The target was a six-bladed beta-propeller from a Chloroflexota bacterium, possibly one domain of a larger protein. Its binding site comprised an exposed strand edge near the end of the chain, together with neighbouring strands and loops.

Target sequence: MAPRRSVYVADYGNYRVQRFTSEGVFVSNWGTQGSGDGQFNSASGITIASDGNVYVSDYNNNRVQKFTEHGVYVVAWGTAGAGDGQFSATLGNVAVAPDGSVYVVDGGISRIQKFSEVP

Starting binder, a 66-residue minibinder: QYSPEKPFSLNNKKEEESEEELLKKFREELKKAKPEEAIKLFEEYAKKARSRKMMEKLISFLSSYQ

A model of the two together, with the target as the first chain:
Amino acid sequence: MAPRRSVYVADYGNYRVQRFTSEGVFVSNWGTQGSGDGQFNSASGITIASDGNVYVSDYNNNRVQKFTEHGVYVVAWGTAGAGDGQFSATLGNVAVAPDGSVYVVDGGISRIQKFSEVP
Amino acid sequence: QYSPEKPFSLNNKKEEESEEELLKKFREELKKAKPEEAIKLFEEYAKKARSRKMMEKLISFLSSYQ
């Protein structure tokens, strides 16, 4: 059997991500309100990549943040705008493809943006 | 650390299939796809999206692939 994975919940009303076991038992949480590393202004979308890293749409900060499976900040990208690498105020869901590419819905201008990690 | 690539914008062309039919087909094909096929499949359908709602559903299905 494949190992069970943690469940991560975007608790956007409380500016945090909560981590639970697959059985629903609380493990940990992280985040506070703000625009700094590991802070959120409405954590709206969340996905877990196959490598265990966690990606969060930080809705009102117009960015995506990446964390380890333990909630340790890795990197963030994005700014407000309509250009490449920019997000509108209605930043939507995020997905991570098997090759590590990140796809993000930018609802304000109705597009999906694709991102690749720079070596 | 992350570099943007060309985005997928709303498709203005009229498709023969409804978005609901396209999403059902995508989901069924995705279940059978190997990882590299899943990426190509996702991008093929992303080019056909005519609404924000379809884009969000495609993203949601891709998130669940693994």

All structures and binding effects described here were computed, and none were measured.

The binder's first strand paired with the target's Ile112, Lys114 and Ser116, while binder Tyr2 reached among target Lys66, Val75, Trp77 and Phe115. The binder's second helix lay against target Tyr103 and the loop around Pro98, and its third covered target Asn93 to Ala95, Val105 and Ile112. Each candidate was compared with the parent, the best design up to that point.

The first candidate, Ser3Phe+Phe42Ile, gave a large predicted loss. On the binder's strand, Phe3 kept the backbone hydrogen bond to target Ser116 and added contact with Val118. In the second helix, Ile42 failed to reach target Tyr103 as Phe42 had, and binder Phe8 lost that ring too. Uncovering the tyrosine may have outweighed the new contact.

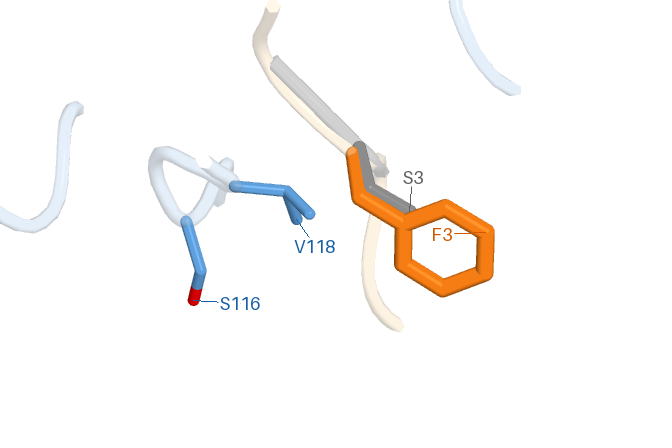
Ser3Phe is shown beside target Ser116 and Val118, with the old side chain gray, the new one orange and target residues blue. The close-ups each come from a single predicted structure, whose polar contacts are dashed; a bond that most other predictions lack is treated as absent in the text.

Predicted affinity fell steeply with Phe42Tyr+Ile59Leu. No reliable bound arrangement emerged, so the new contacts were unknown. In the parent, Phe42 had touched target Tyr103, and Ile59 had sat among Asn93, Val94, Ala95, Tyr103, Val105 and Ile112. An added hydroxyl or a shifted branch point could each have upset such close packing.

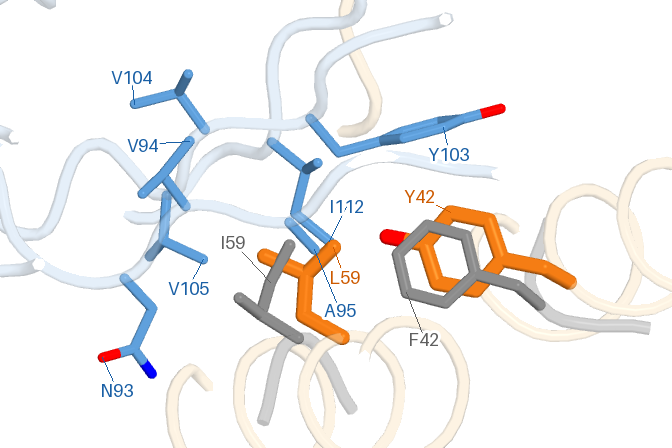
Phe42Tyr and Ile59Leu are shown with target Asn93 to Ala95, Tyr103 to Val105 and Ile112.

Ser3Ala+Ile59Val brought a predicted gain and became the parent. Ala3 preserved the backbone bond to target Ser116. Val59, one carbon smaller than isoleucine, gave up target Tyr103 but kept its other neighbours. Binder Phe42 now reached target Ile112, Met55 reached Val105, and the Glu56 backbone bonded to Asn93. The smaller residue may have let the third helix settle closer, although neither edit was tested alone.

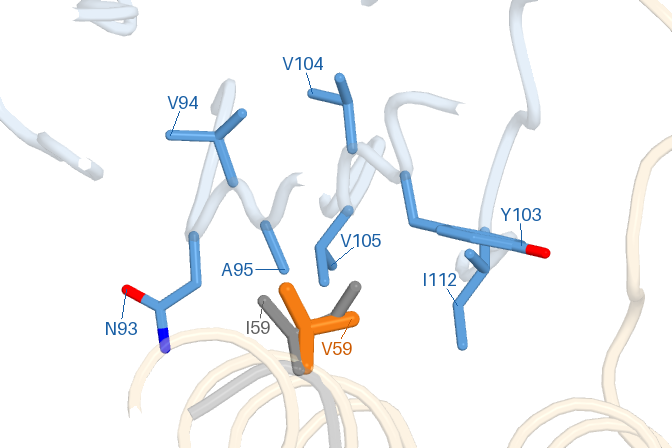
Ile59Val is shown among target Asn93 to Ala95, Tyr103 to Val105 and Ile112.

With Pro7Ile+Ala46Phe, predicted affinity fell. On the strand, Ile7 retained target Arg111 but lost Gln113. In the second helix, Phe46 packed against target Tyr103 and Ile112, where alanine had only grazed the latter. Binder Phe42 lost both of those partners, however, suggesting that the new ring displaced an existing one instead of filling empty space.

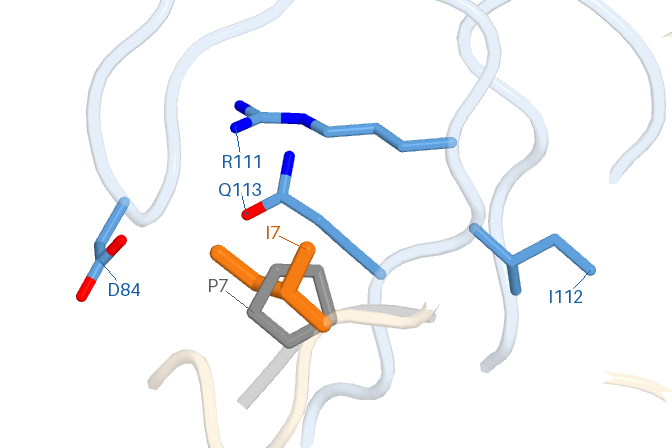
Pro7Ile is shown near target Asp84, Arg111, Ile112 and Gln113.

A large predicted loss followed Glu5Asn+Phe42His, and the binder could not be placed with confidence. Glu5 had formed a salt bridge with target Lys114 and a hydrogen bond with Ser116, while Phe42 had lain against Tyr103 and Ile112. Asparagine favors strands poorly, and histidine is more polar than phenylalanine, so either could have contributed.

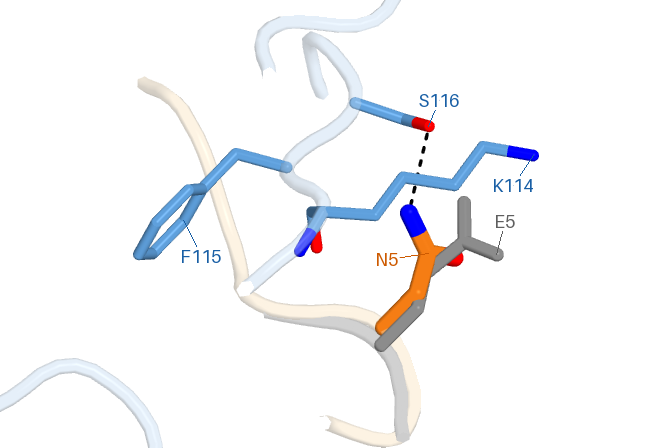
Glu5Asn is shown beside target Lys114, Phe115 and Ser116.

Pro35Asp+Glu43Asn lowered predicted affinity sharply. Both edits lay in the second helix, and neither new residue held a lasting contact. Pro35 had rested on target Pro98, while Glu43 had hydrogen-bonded to Tyr103 and paired with Lys114. Binder Glu56 also lost hydrogen bonds to target Asn93, so removing a nonpolar contact and a charge pair apparently disturbed the wider interface.

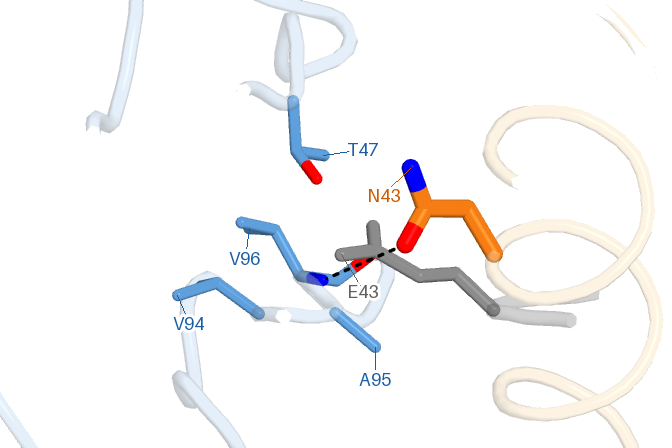
Glu43Asn is shown near target Thr47 and Val94 to Val96, with the old binder laid onto the new pose.

Glu43Asp+Ser63Ala left predicted affinity essentially unchanged, and the parent was retained. The shorter Asp43 no longer packed against target Tyr103, but preserved the hydrogen bond to it and the salt bridge to Lys114. In the third helix, Ala63 touched target Ala95 just as serine had. The carboxylate at 43 seemed to matter more than the hydroxyl at 63.

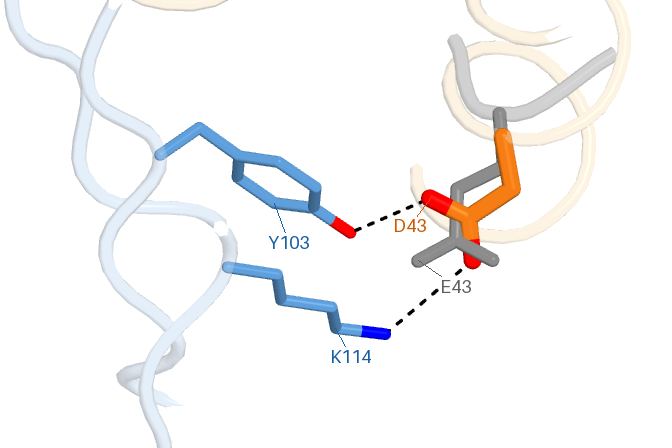
Glu43Asp is shown with target Tyr103 and Lys114.

The candidate Ile39Asn+Met55Trp suffered a large predicted loss. Asn39 exchanged packing along target Ala97, Pro98 and Asp99 for a hydrogen bond to Asp99. Trp55 kept target Val105 and Ile112 but lost Ser110 and Arg111, and the adjacent binder Glu56 lost hydrogen bonds to Asn93. A rigid indole may have followed this surface less well than flexible methionine, and the new polar bond was evidently insufficient compensation.

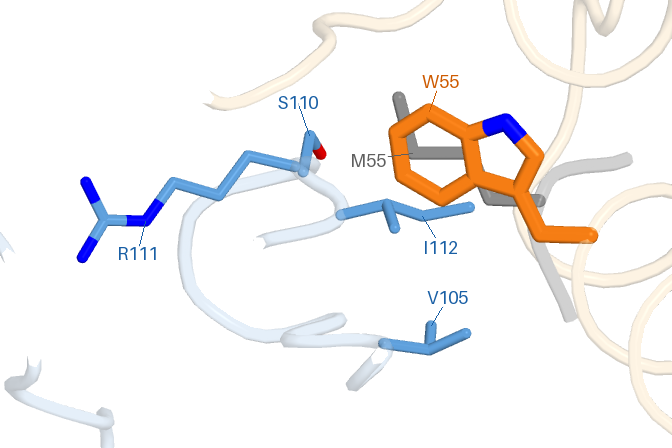
Met55Trp is shown against target Val105, Ser110, Arg111 and Ile112.

For Val59Asn+Leu62Trp, predicted affinity dropped far below the parent's, with no dependable model of the complex. These third-helix positions had both touched target Ala95, and Leu62 had also met Tyr103. Burying an amide in place of valine would probably be costly, and tryptophan may have been too bulky for the leucine's space.

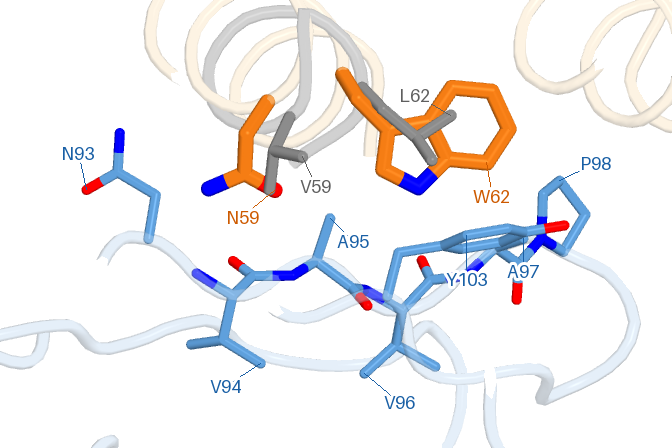
Val59Asn and Leu62Trp are shown near target Asn93 to Pro98 and Tyr103, with the variant laid onto the earlier design's pose.

Predicted affinity rose with Glu5Val+Arg52Val, which became the new parent. Val5 surrendered the salt bridge to target Lys114 and the hydrogen bond to Ser116, but kept the backbone pairing and packed along Lys114, Phe115 and Ser116. Binder Lys6 gained a backbone bond to target Lys114, despite their like charges. In the third helix, Val52 added target Ser110 to the Gly107 contact that arginine had made. Valine's preference for strands may have helped at position 5, but the credit belonged to the pair.

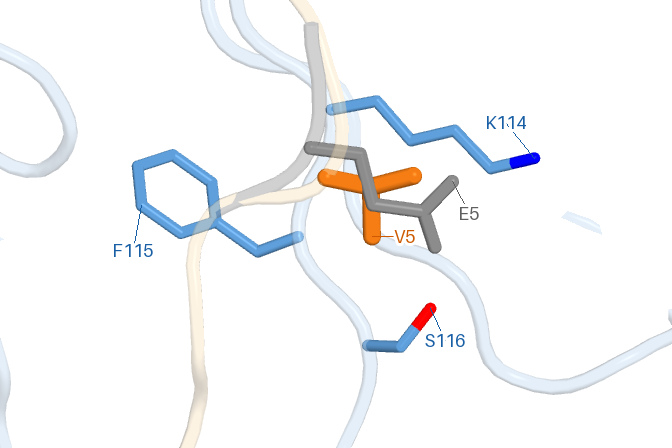
Glu5Val is shown alongside target Lys114, Phe115 and Ser116.

Phe8Tyr+Glu43Asp produced a predicted loss. Tyr8 kept its backbone bond and packing with target Ile112 but lost Tyr103. Asp43 still hydrogen-bonded to target Tyr103, this time without the salt bridge to Lys114. Because aspartate had been tolerated earlier, the added hydroxyl at position 8 was a plausible cause, though the shorter acid may have suited this parent less well.

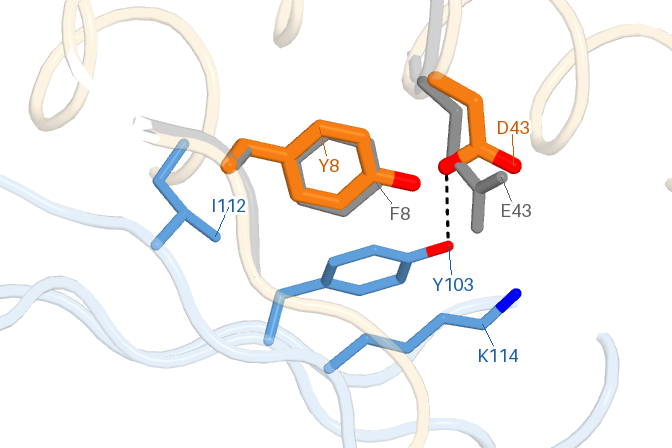
Phe8Tyr and Glu43Asp are shown with target Tyr103, Ile112 and Lys114.

The result of Val59Ser+Leu62Ile was a large predicted loss. Ser59 only brushed the target's Asn93 to Ala95 and Val105, and no longer met Ile112. Ile62 lost target Tyr103 and made just glancing contact with Ala95 and Val96. A small polar residue and a differently branched one seemed to leave this largely nonpolar patch poorly filled.

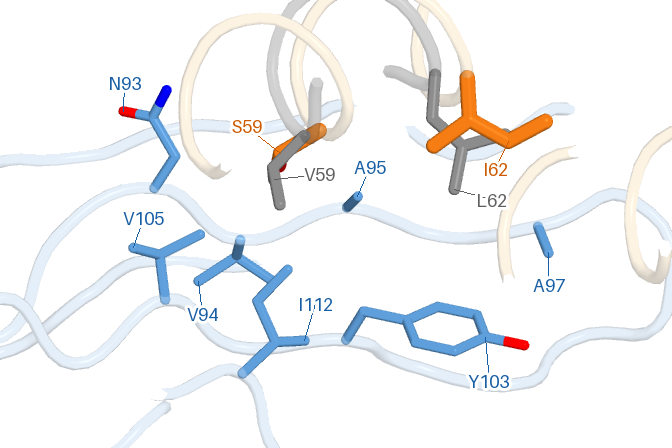
Val59Ser and Leu62Ile are shown near target Asn93 to Ala95, Ala97, Tyr103, Val105 and Ile112.

Ala3Tyr+Ile39Tyr made no appreciable difference to predicted affinity and was not kept. Tyr3 maintained the backbone bond and spread over target Ser116, Glu117 and Val118. Tyr39 held only target Asp99 of isoleucine's former partners, but binder Ala38 picked up Pro98 and Leu62 picked up Ala97. The gains and losses may have cancelled, or these peripheral contacts may have mattered little.

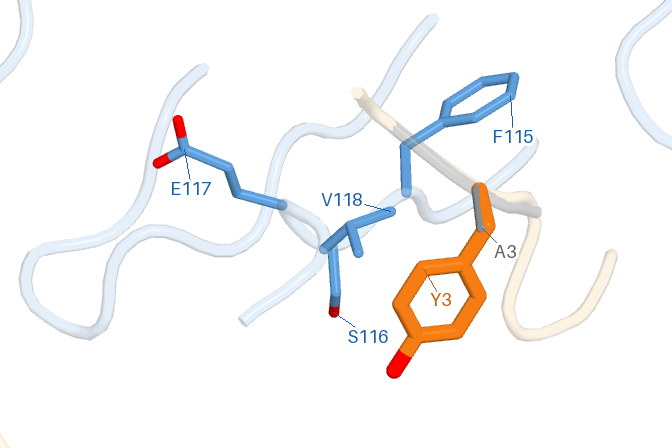
Ala3Tyr is shown beside target Phe115 to Val118.

Predicted affinity declined with Pro4Ile+Phe42Met. On the strand, Ile4 kept target Asp84 and Phe115 and traded Gly85 for Gln113. Met42 still touched target Tyr103, but binder Phe8 lost it, as had happened with Ile42. The aromatic ring at 42 may have helped position its neighbour, although losing proline's rigidity could also have been costly.

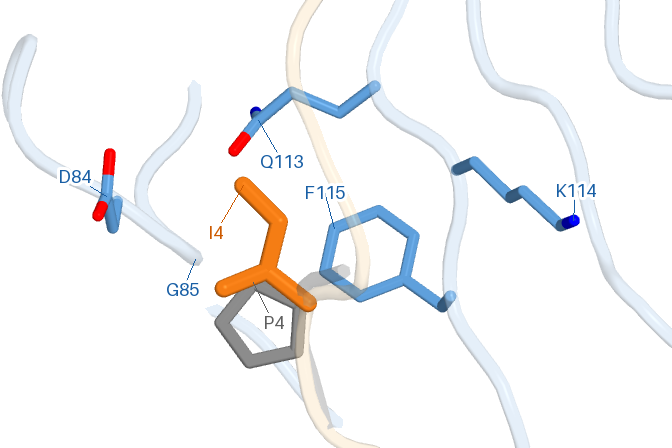
Pro4Ile is shown among target Asp84, Gly85 and Gln113 to Phe115.

With Ala3Thr+Pro35His, predicted affinity held about level, and the parent stayed. Thr3 kept the backbone bond to target Ser116 and touched Val118, while His35 took over proline's contact with target Pro98. Position 3 again appeared to work mainly through its backbone.

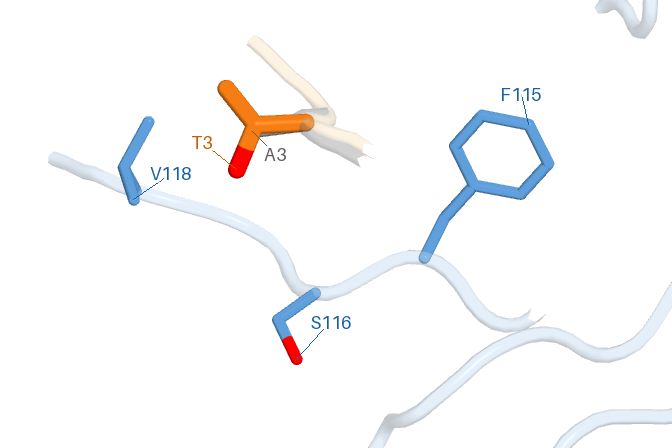
Ala3Thr is shown with target Phe115, Ser116 and Val118.

Glu56Ser+Val59Lys caused a large predicted loss and yielded no trustworthy binding pose. Glu56 had hydrogen-bonded to target Asn93 and packed against Val105, interactions that serine was probably too short to reproduce fully. Lysine would have put a long, charged chain where Val59 had fitted between target Ala95, Val105 and Ile112.

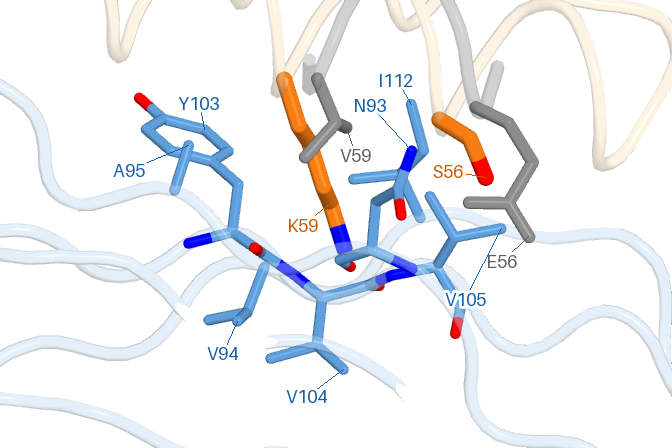
Glu56Ser and Val59Lys are shown near target Asn93 to Ala95, Tyr103 to Val105 and Ile112, with the variant laid onto the earlier design's pose.

Predicted affinity fell heavily with Glu43Met+Leu62Arg, whose placement on the target remained uncertain. Methionine lacked the carboxylate with which Glu43 had engaged target Tyr103 and Lys114. Arginine introduced a charge where Leu62 had covered target Ala95 and Tyr103. Either mismatch could have accounted for the result.

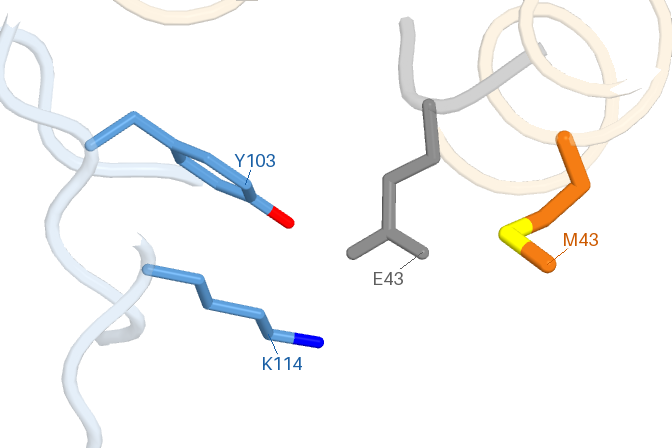
Glu43Met is shown near target Tyr103 and Lys114, with the variant laid onto the earlier design's pose.

The best design overall carried Ser3Ala+Glu5Val+Arg52Val+Ile59Val. It showed a large predicted gain over the starting binder, and its interface was modelled with confidence.

Final sequence: QYAPVKPFSLNNKKEEESEEELLKKFREELKKAKPEEAIKLFEEYAKKARSVKMMEKLVSFLSSYQ

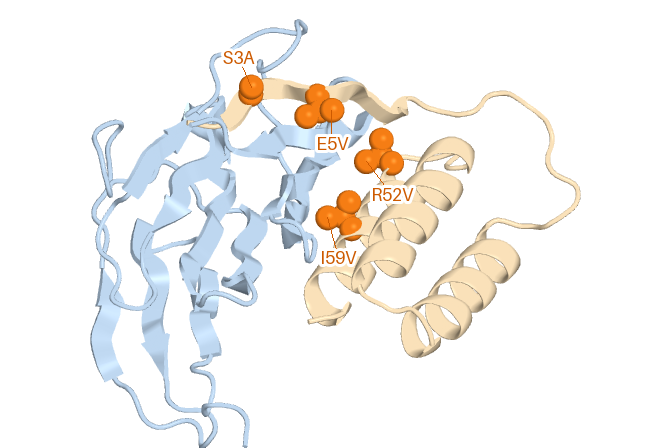
The whole final complex is shown with the target pale blue, the binder pale orange and the side chains that differ from the start as orange spheres.

The predictions favored a binder that paired a strand with the target's Ile112 to Ser116 edge and covered the adjoining face with closely fitted, mostly nonpolar side chains. Along that binder strand, they favored proline at 4, valine at 5 and phenylalanine at 8, while position 3 accepted both small and large residues. Tyr2 made extensive contacts but was never varied.

In the binder's helices, the preferred set was phenylalanine at 42 and leucine at 62 against target Tyr103, compact valines at 52 and 59, and flexible methionine at 55. Polar groups were favored where they had partners: glutamate at 43 for target Tyr103 and Lys114, and glutamate at 56 for Asn93. The changes to avoid were polar or charged residues at 59, arginine at 62, loss of the acid at 43, replacement of Phe42, and bulky rings at 46, 55 or 62. Since every candidate combined two edits, these preferences for single positions remained inferences.